The target is a bacterial protease inhibitor I42 family protein, possibly a single domain of it, with this sequence: MIDICLGERIRIRLPENATTGYRWAIDHVDQTLIETITTEPHYPSNAVGSGGEVEFIFQSKKIGSGEIALKHWRHWEGDSSITQRFLLHFNVRS

The binder is a nanobody, which starts from this sequence: QVQLVESGGGLVQAGGSLRLSCTASGYSISELDVAWYRQAPGKERELVAAISRDGSTKYADSVKGRFTISRDNTKNTVSLQMDSLKPEDTAVYYCNAARDFFSKRVEVDFWGQGTQVTVSS

Folding the sequences together gives this model.
Amino acid sequence: MIDICLGERIRIRLPENATTGYRWAIDHVDQTLIETITTEPHYPSNAVGSGGEVEFIFQSKKIGSGEIALKHWRHWEGDSSITQRFLLHFNVRS
Amino acid sequence: QVQLVESGGGLVQAGGSLRLSCTASGYSISELDVAWYRQAPGKERELVAAISRDGSTKYADSVKGRFTISRDNTKNTVSLQMDSLKPEDTAVYYCNAARDFFSKRVEVDFWGQGTQVTVSS
């Protein structure tokens, strides 16, 4: 559980190796409380060992409690391919 | 209510100096990692200098030796002293304050509105 003030952004950074075909994706967000912001991915320009990250950025827009659920999967293989989940509980206050 | 207010921008001749201030309300600055970013027209926003809660500092290569970031917890302020200014330092300067969780897996942040710095030749 994290507490945030209305107007703050939530940034979630997760390791990802795109060459495997596995990607992090949003499973569920409380869309009444937060808005997903699309940002350009930052590719490592010279990463040795190809350690990459993906970022998910959300803008708080309403007071309340909710959650963000992310999943690591191959979308074409469906939910049976999920290898990891990330769950964040949050509270937005004034 | 959470706010960051930047001040200290303006017009200055090359070789001159400016001091930017970022004052927080709603949080104690001692709980935050604070950074200055800048954005010139047609360019991406770039990190200029950062100061962590523990006092560690980081600078972009282009400003090392010329800029100094410092924190004053009693005034709830982070400052950027900018010396030996060059025309390429012209940009809008933004203050960003952040908190992290879960070994930096999650970061929560907010931005000030920015202050213009213009360095004439």

All structures and binding effects here come from computation, and none is an experimental observation. Residues are numbered sequentially along each chain, not by an antibody scheme.

The site consists mostly of strands. The binder's CDR3 runs alongside one, pairing the backbones of Arg105, Glu107 and Asp109 with those of target Arg13, Arg11 and Arg9. Binder Phe101, Phe102, Val106 and Val108 cover a hydrophobic surface formed by target Ile2, Ile4, Ile10, Phe86 and Leu88, while binder Tyr27, Arg99 and Phe110 gather around target Glu8. Every replacement is in the binder, and each design is built on and compared with the template, meaning the best design so far.

The first design, Arg105Val with Val108Gln in CDR3, comes out behind in the prediction. Val105 keeps the backbone pairing with target Arg13 but loses arginine's side-chain hydrogen bond. Gln108 trades packing against target Ile4 and Glu8 for hydrogen bonds, and binder Arg99 loses its salt bridge to Glu8. A polar amide may fit this partly hydrophobic spot poorly.

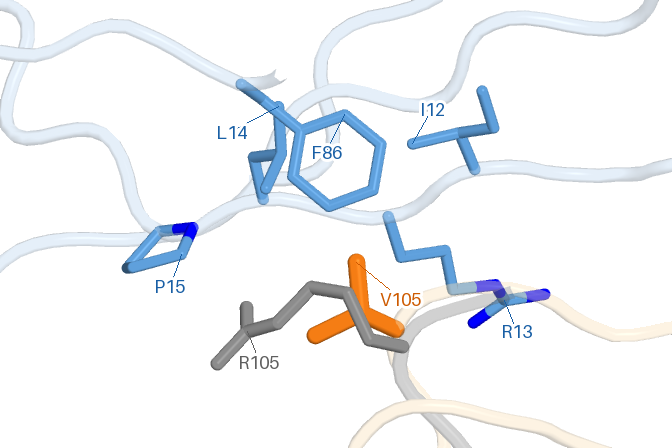
Arg105Val near target Arg13, Leu14 and Phe86, with the old side chain gray, the new one orange and target residues blue. Only one of the repeated predictions is pictured each time, with dashes for its possible hydrogen bonds; the description keeps to bonds found in a majority of the models.

Arg105Gln with Val106Tyr is computed to be unfavorable. Gln105 gives up target Leu14, and Tyr106 leaves target Phe86 to reach Ile2 and Ile12. Binder Phe102 loses both its partners, suggesting that the bulky tyrosine crowds it out.

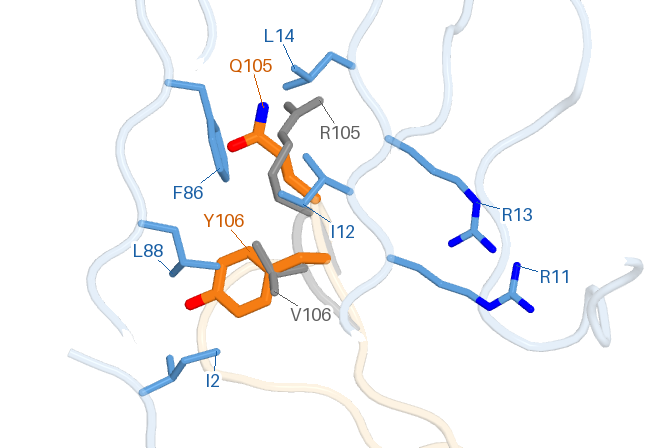
Arg105Gln and Val106Tyr with target Ile2, Ile12, Phe86 and Leu88.

For Arg105Tyr with Val106Pro, the predicted effect is strongly negative. No reliable binding arrangement emerges, so new contacts cannot be read. Proline restricts the backbone and lacks an amide hydrogen, which could disturb the strand pairing on either side of it.

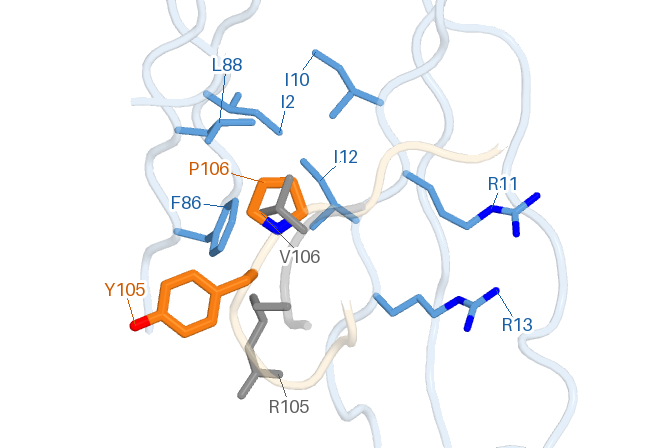
Arg105Tyr and Val106Pro near target Arg13, Phe86 and Leu88.

Tyr27Asp in CDR1, together with Arg105His, is expected to reduce affinity. Asp27 loses the tyrosine's contacts with target Cys5 and Glu8, perhaps partly through repulsion between the acids. His105 retains only its backbone pairing, and the nanobody shifts, bringing its framework against target His42 and Tyr43.

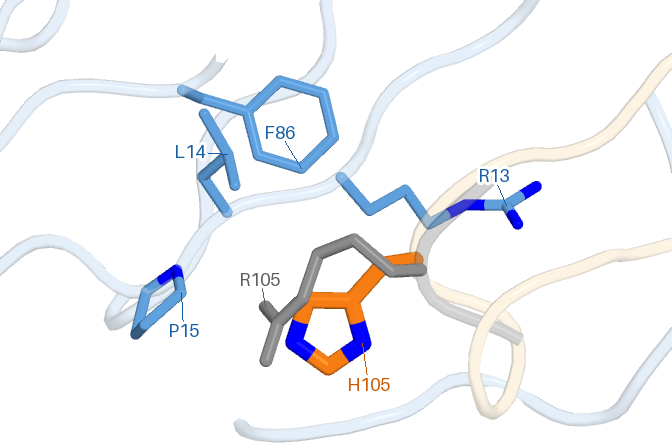
Arg105His beside target Arg13, Leu14, Pro15 and Phe86.

The CDR3 pair Arg99Glu and Glu107Asp falls far behind in the prediction. Reversing the charge at 99 removes a salt bridge to target Glu8 and a hydrogen bond to the target Asp3 backbone. The shorter Asp107 keeps its backbone pairing but no longer bridges to target Arg11 and Arg13. The binder shifts, plausibly because its charges now match the site less well.

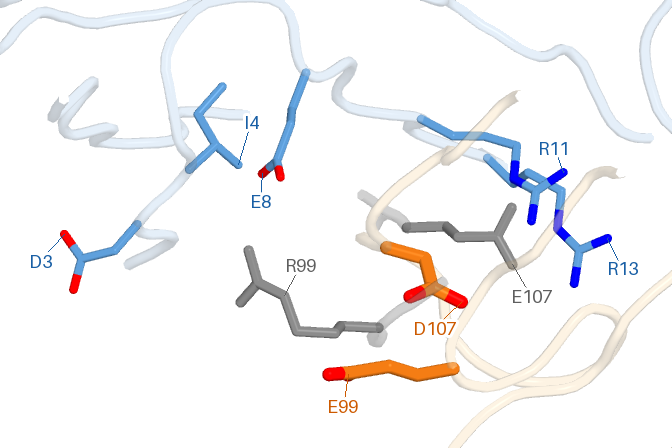
Arg99Glu and Glu107Asp with target Asp3, Glu8, Arg11 and Arg13.

Arg105Ala with Val106Gln is computed to be highly unfavorable, and the binder cannot be placed with confidence. Both original residues lie against target Phe86, so shortening one and making the other polar may leave that hydrophobic patch poorly covered.

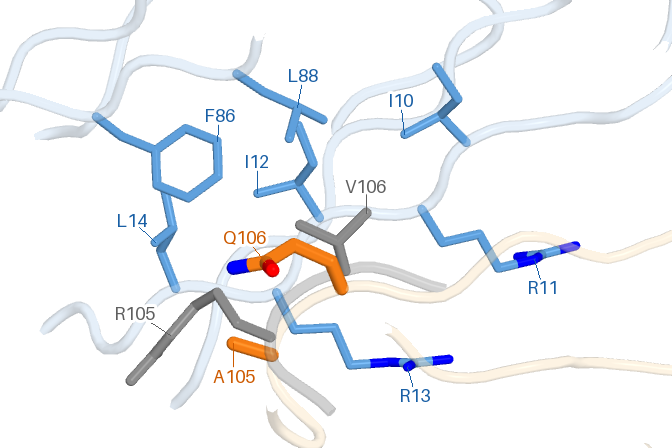
Arg105Ala and Val106Gln near target Leu14, Phe86 and Leu88.

Combining Arg105Trp with Asp109His has a negative predicted effect. Trp105 exchanges target Phe86 for Pro15 and drops the side-chain hydrogen bond to the Arg13 backbone. His109 adds packing against target Arg9, Arg11 and Glu40, plus a hydrogen bond to Glu40. Added contacts do not guarantee improvement, although either replacement could be responsible here.

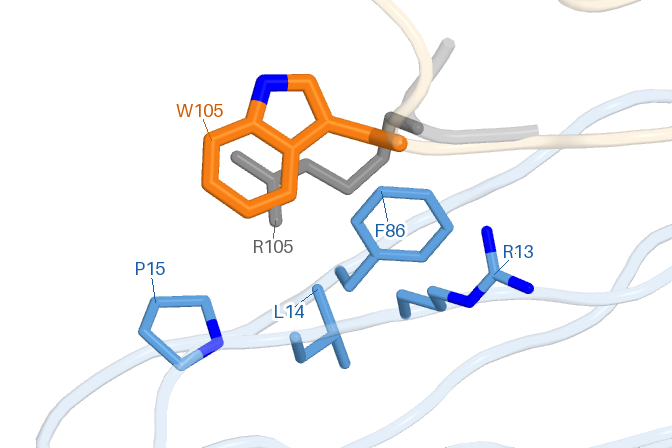
Arg105Trp beside target Arg13, Leu14, Pro15 and Phe86.

Tyr27Met with Phe110Tyr, at the end of CDR3, comes out behind in the prediction. Tyr110 rests against target Glu8 as phenylalanine does, whereas Met27 has no lasting hold on target Cys5 or Glu8. That makes the missing CDR1 ring the likelier cause.

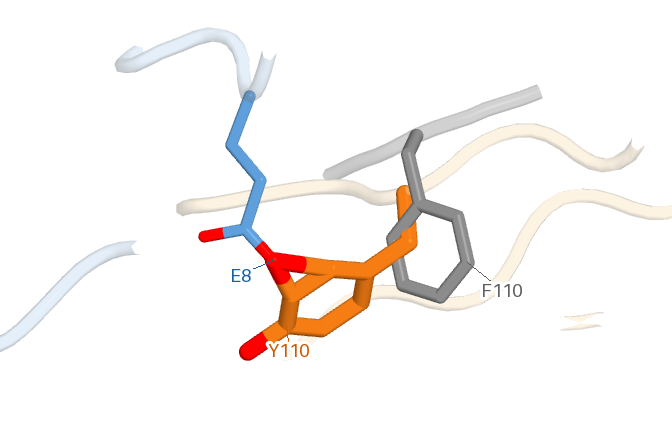
Phe110Tyr next to target Glu8.

Phe102Tyr with Val106Ile leaves predicted affinity about unchanged. Ile106 preserves valine's contacts with target Phe86 and Leu88, while Tyr102 swaps packing against target Ile2 and Leu88 for a hydrogen bond to the Met1 backbone. Binder Arg105 also loses its packing. Gains and losses may cancel, and the template stays as it is.

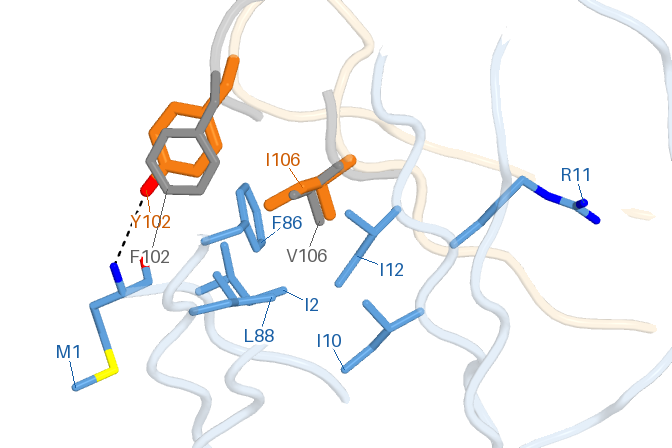
Phe102Tyr and Val106Ile with target Met1, Ile2, Phe86 and Leu88.

Phe101Met with Glu107Trp comes out roughly level in the prediction and is not carried forward. Met101 still covers target Ile2. Trp107 replaces the salt bridges with packing against target Arg11, Arg13 and Glu55, and the binder's framework gains contact with target Tyr43. Broad surface contact may compensate for the lost charge pairing.

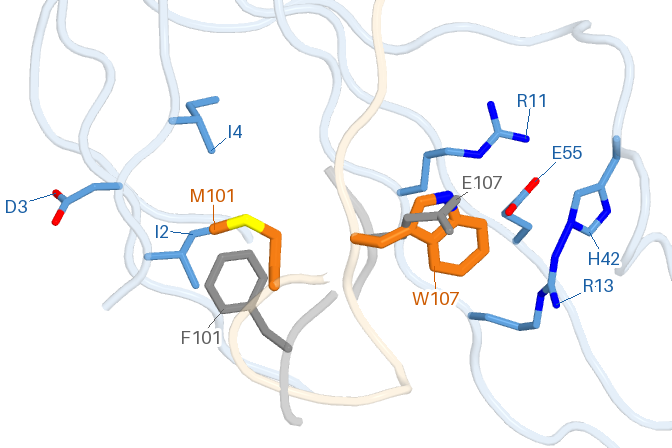
Phe101Met and Glu107Trp with target Ile2, Arg11, Arg13 and Glu55.

Ala98Glu with Asp109Phe, both in CDR3, is expected to enhance affinity. Where alanine makes no stable contact, Glu98 forms a salt bridge with target Arg11. Phe109 keeps the backbone pairing and adds packing against target Arg9, Arg11 and Ile57. Arginine offers both a charge for an acid and a long side chain for a ring to lie on, so both replacements may help. Both enter the template.

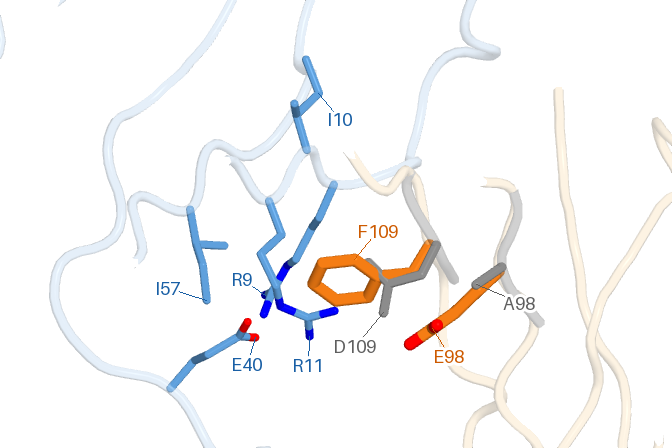
Ala98Glu and Asp109Phe near target Arg9, Arg11 and Ile57.

On this template, Arg99Ser with Phe110Gly has a strongly negative predicted effect. The complex is too uncertain to interpret. Both original side chains engage target Glu8, one by charge and one by packing, and their small successors probably cannot do either job.

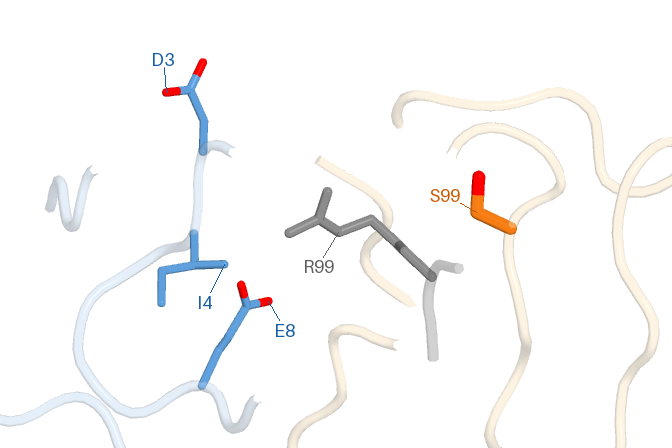
Arg99Ser near target Asp3, Ile4 and Glu8.

Phe101Lys with Phe110His lands far behind in the prediction. Lys101 loses target Ile2, and His110 exchanges packing against target Glu8 for a hydrogen bond to the Gly7 backbone. Binder Phe102 also parts from target Leu88. More polar side chains seem to be poor substitutes for this pair of hydrophobic rings.

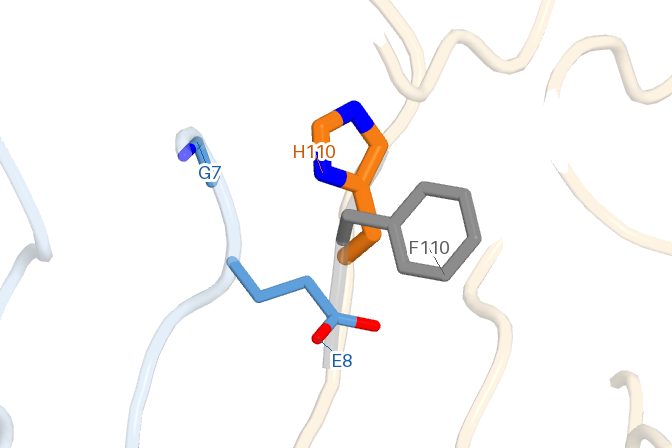
Phe110His beside target Gly7 and Glu8.

Phe101Glu with Phe102Leu is computed to be unfavorable. Both residues still touch target Ile2, but Leu102 no longer reaches target Leu88, and binder Arg105 loses its backbone pairing with target Arg13. The rings may therefore help seat the neighboring stretch of CDR3.

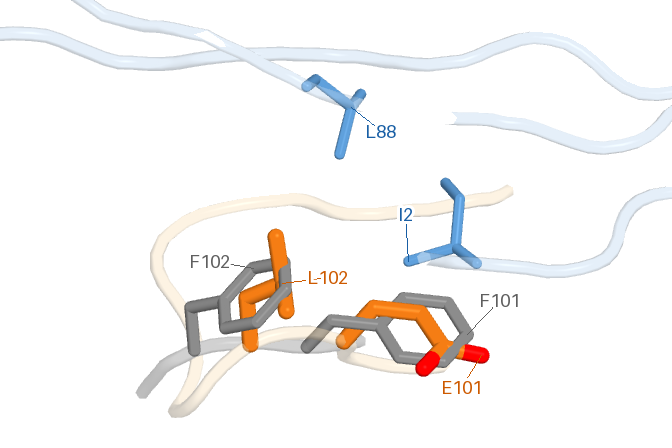
Phe101Glu and Phe102Leu with target Ile2 and Leu88.

Val108Pro with Phe109Leu is expected to reduce affinity sharply. With no dependable model of the complex, the explanation is tentative. Proline may distort the paired strand where valine meets target Ile4 and Glu8, and leucine lacks the flat face that phenylalanine presents to the target's arginines.

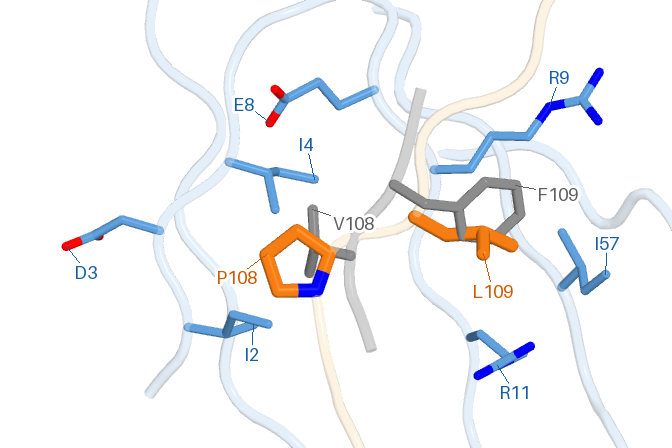
Val108Pro and Phe109Leu near target Ile4, Glu8, Arg9 and Arg11.

For Tyr27Phe with Phe109Val, the predicted effect is strongly negative, and the binder's placement is again uncertain. One replacement removes the hydroxyl available to target Glu8, and the other removes the ring lying against target Arg9, Arg11 and Ile57. Their costs cannot be separated.

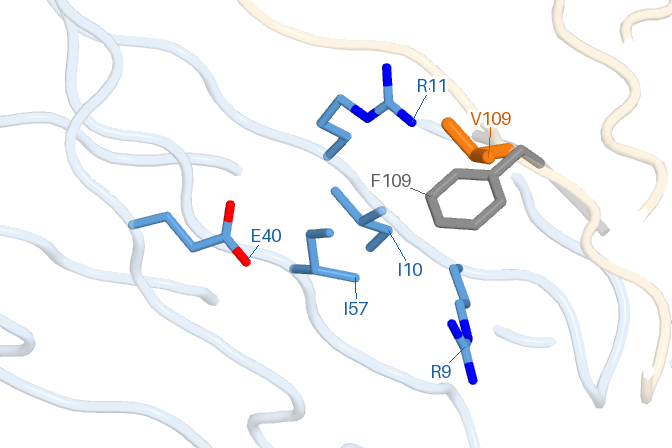
Phe109Val near target Arg9, Arg11 and Ile57.

Phe101Ile with Glu107Leu comes out behind in the prediction. Ile101 only grazes target Ile2, and binder Phe102 loses target Leu88. Leu107 keeps the backbone pairing and rests against target Arg11, without the salt bridges. Thinner coverage of the hydrophobic surface is a plausible cause.

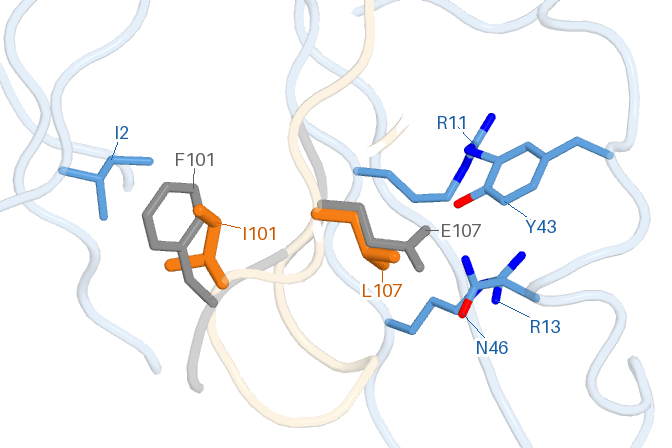
Phe101Ile and Glu107Leu with target Ile2, Arg11 and Arg13.

Phe101Tyr with Glu107Thr is computed to be favorable. Tyr101 keeps a ring against target Ile2, and Thr107 holds the backbone pairing with target Arg11 while giving up the salt bridges. Binder Val2 gains a backbone hydrogen bond with target Leu6, and binder Tyr27 loses its hydrogen bond to target Glu8. These contacts do not clearly explain the gain, though threonine's preference for strands may contribute. Both replacements join the template.

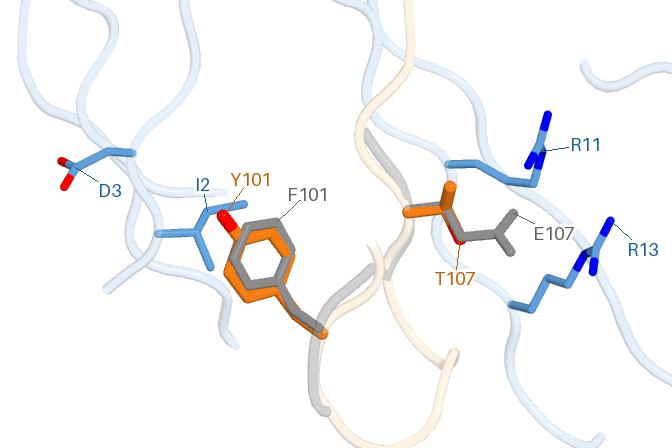
Phe101Tyr and Glu107Thr with target Ile2, Arg11 and Arg13.

Ser28Thr with Glu31Asp, in CDR1, is computed to be about neutral and is not kept. Neither position has a lasting target contact before or after. The bond between binder Val2 and target Leu6 disappears, suggesting that it matters little.

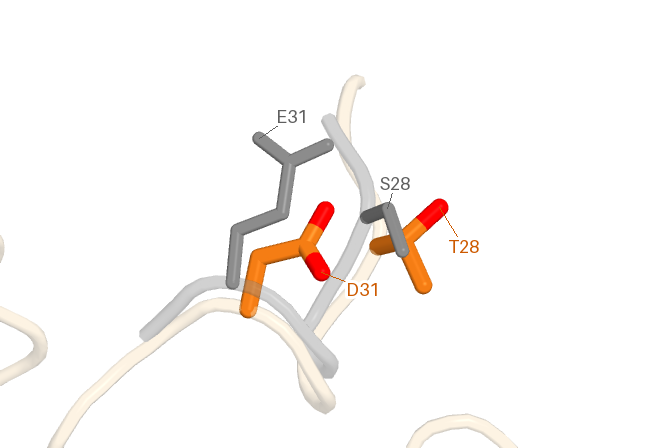
Ser28Thr and Glu31Asp, with no target residue near enough to be drawn.

The best design overall carries Ala98Glu, Phe101Tyr, Glu107Thr and Asp109Phe. It comes out far ahead of the starting nanobody in the prediction, with a confidently modelled interface. Its sequence is: QVQLVESGGGLVQAGGSLRLSCTASGYSISELDVAWYRQAPGKERELVAAISRDGSTKYADSVKGRFTISRDNTKNTVSLQMDSLKPEDTAVYYCNAERDYFSKRVTVFFWGQGTQVTVSS

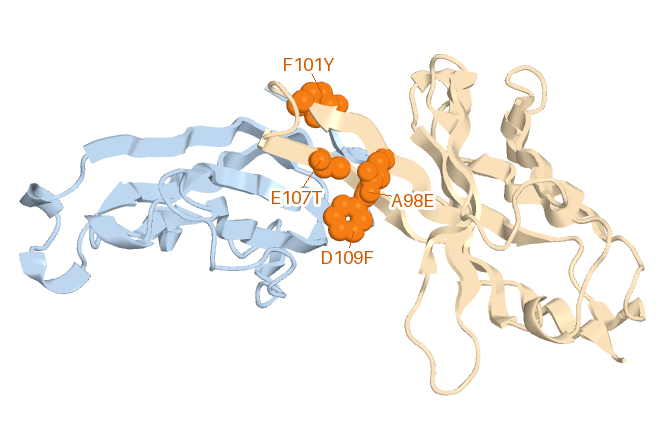
The whole final complex, with the target pale blue, the binder pale orange and the side chains that differ from the start as orange spheres.

Against this target, the predictions favor a CDR3 whose positions 105, 107 and 109 pair backbone to backbone with target Arg13, Arg11 and Arg9. Along that strand, they favor an acid at binder position 98 together with phenylalanine at 109. Position 107 need not be charged, since threonine does well there when accompanied by tyrosine at 101. Arginine remains the preferred residue at 105, as every design replacing it falls behind, although its backbone-only contact in the final complex does not show why.

Over the hydrophobic surface, the predictions favor aromatic rings at binder positions 101 and 102, with methionine apparently tolerated at 101, and compact, branched hydrophobic residues at 106 and 108. Around target Glu8, they favor keeping binder Tyr27, the positive charge of Arg99 and the ring of Phe110.

Because all replacements come in pairs, each single-position preference is an inference. Within that limit, the predictions argue against proline in the paired strand, glutamine at 106 or 108, a bulky ring at 106, a charge at 101, smaller aliphatic residues in place of Phe109, and acids at 27 or 99, where they would face the target's Glu8.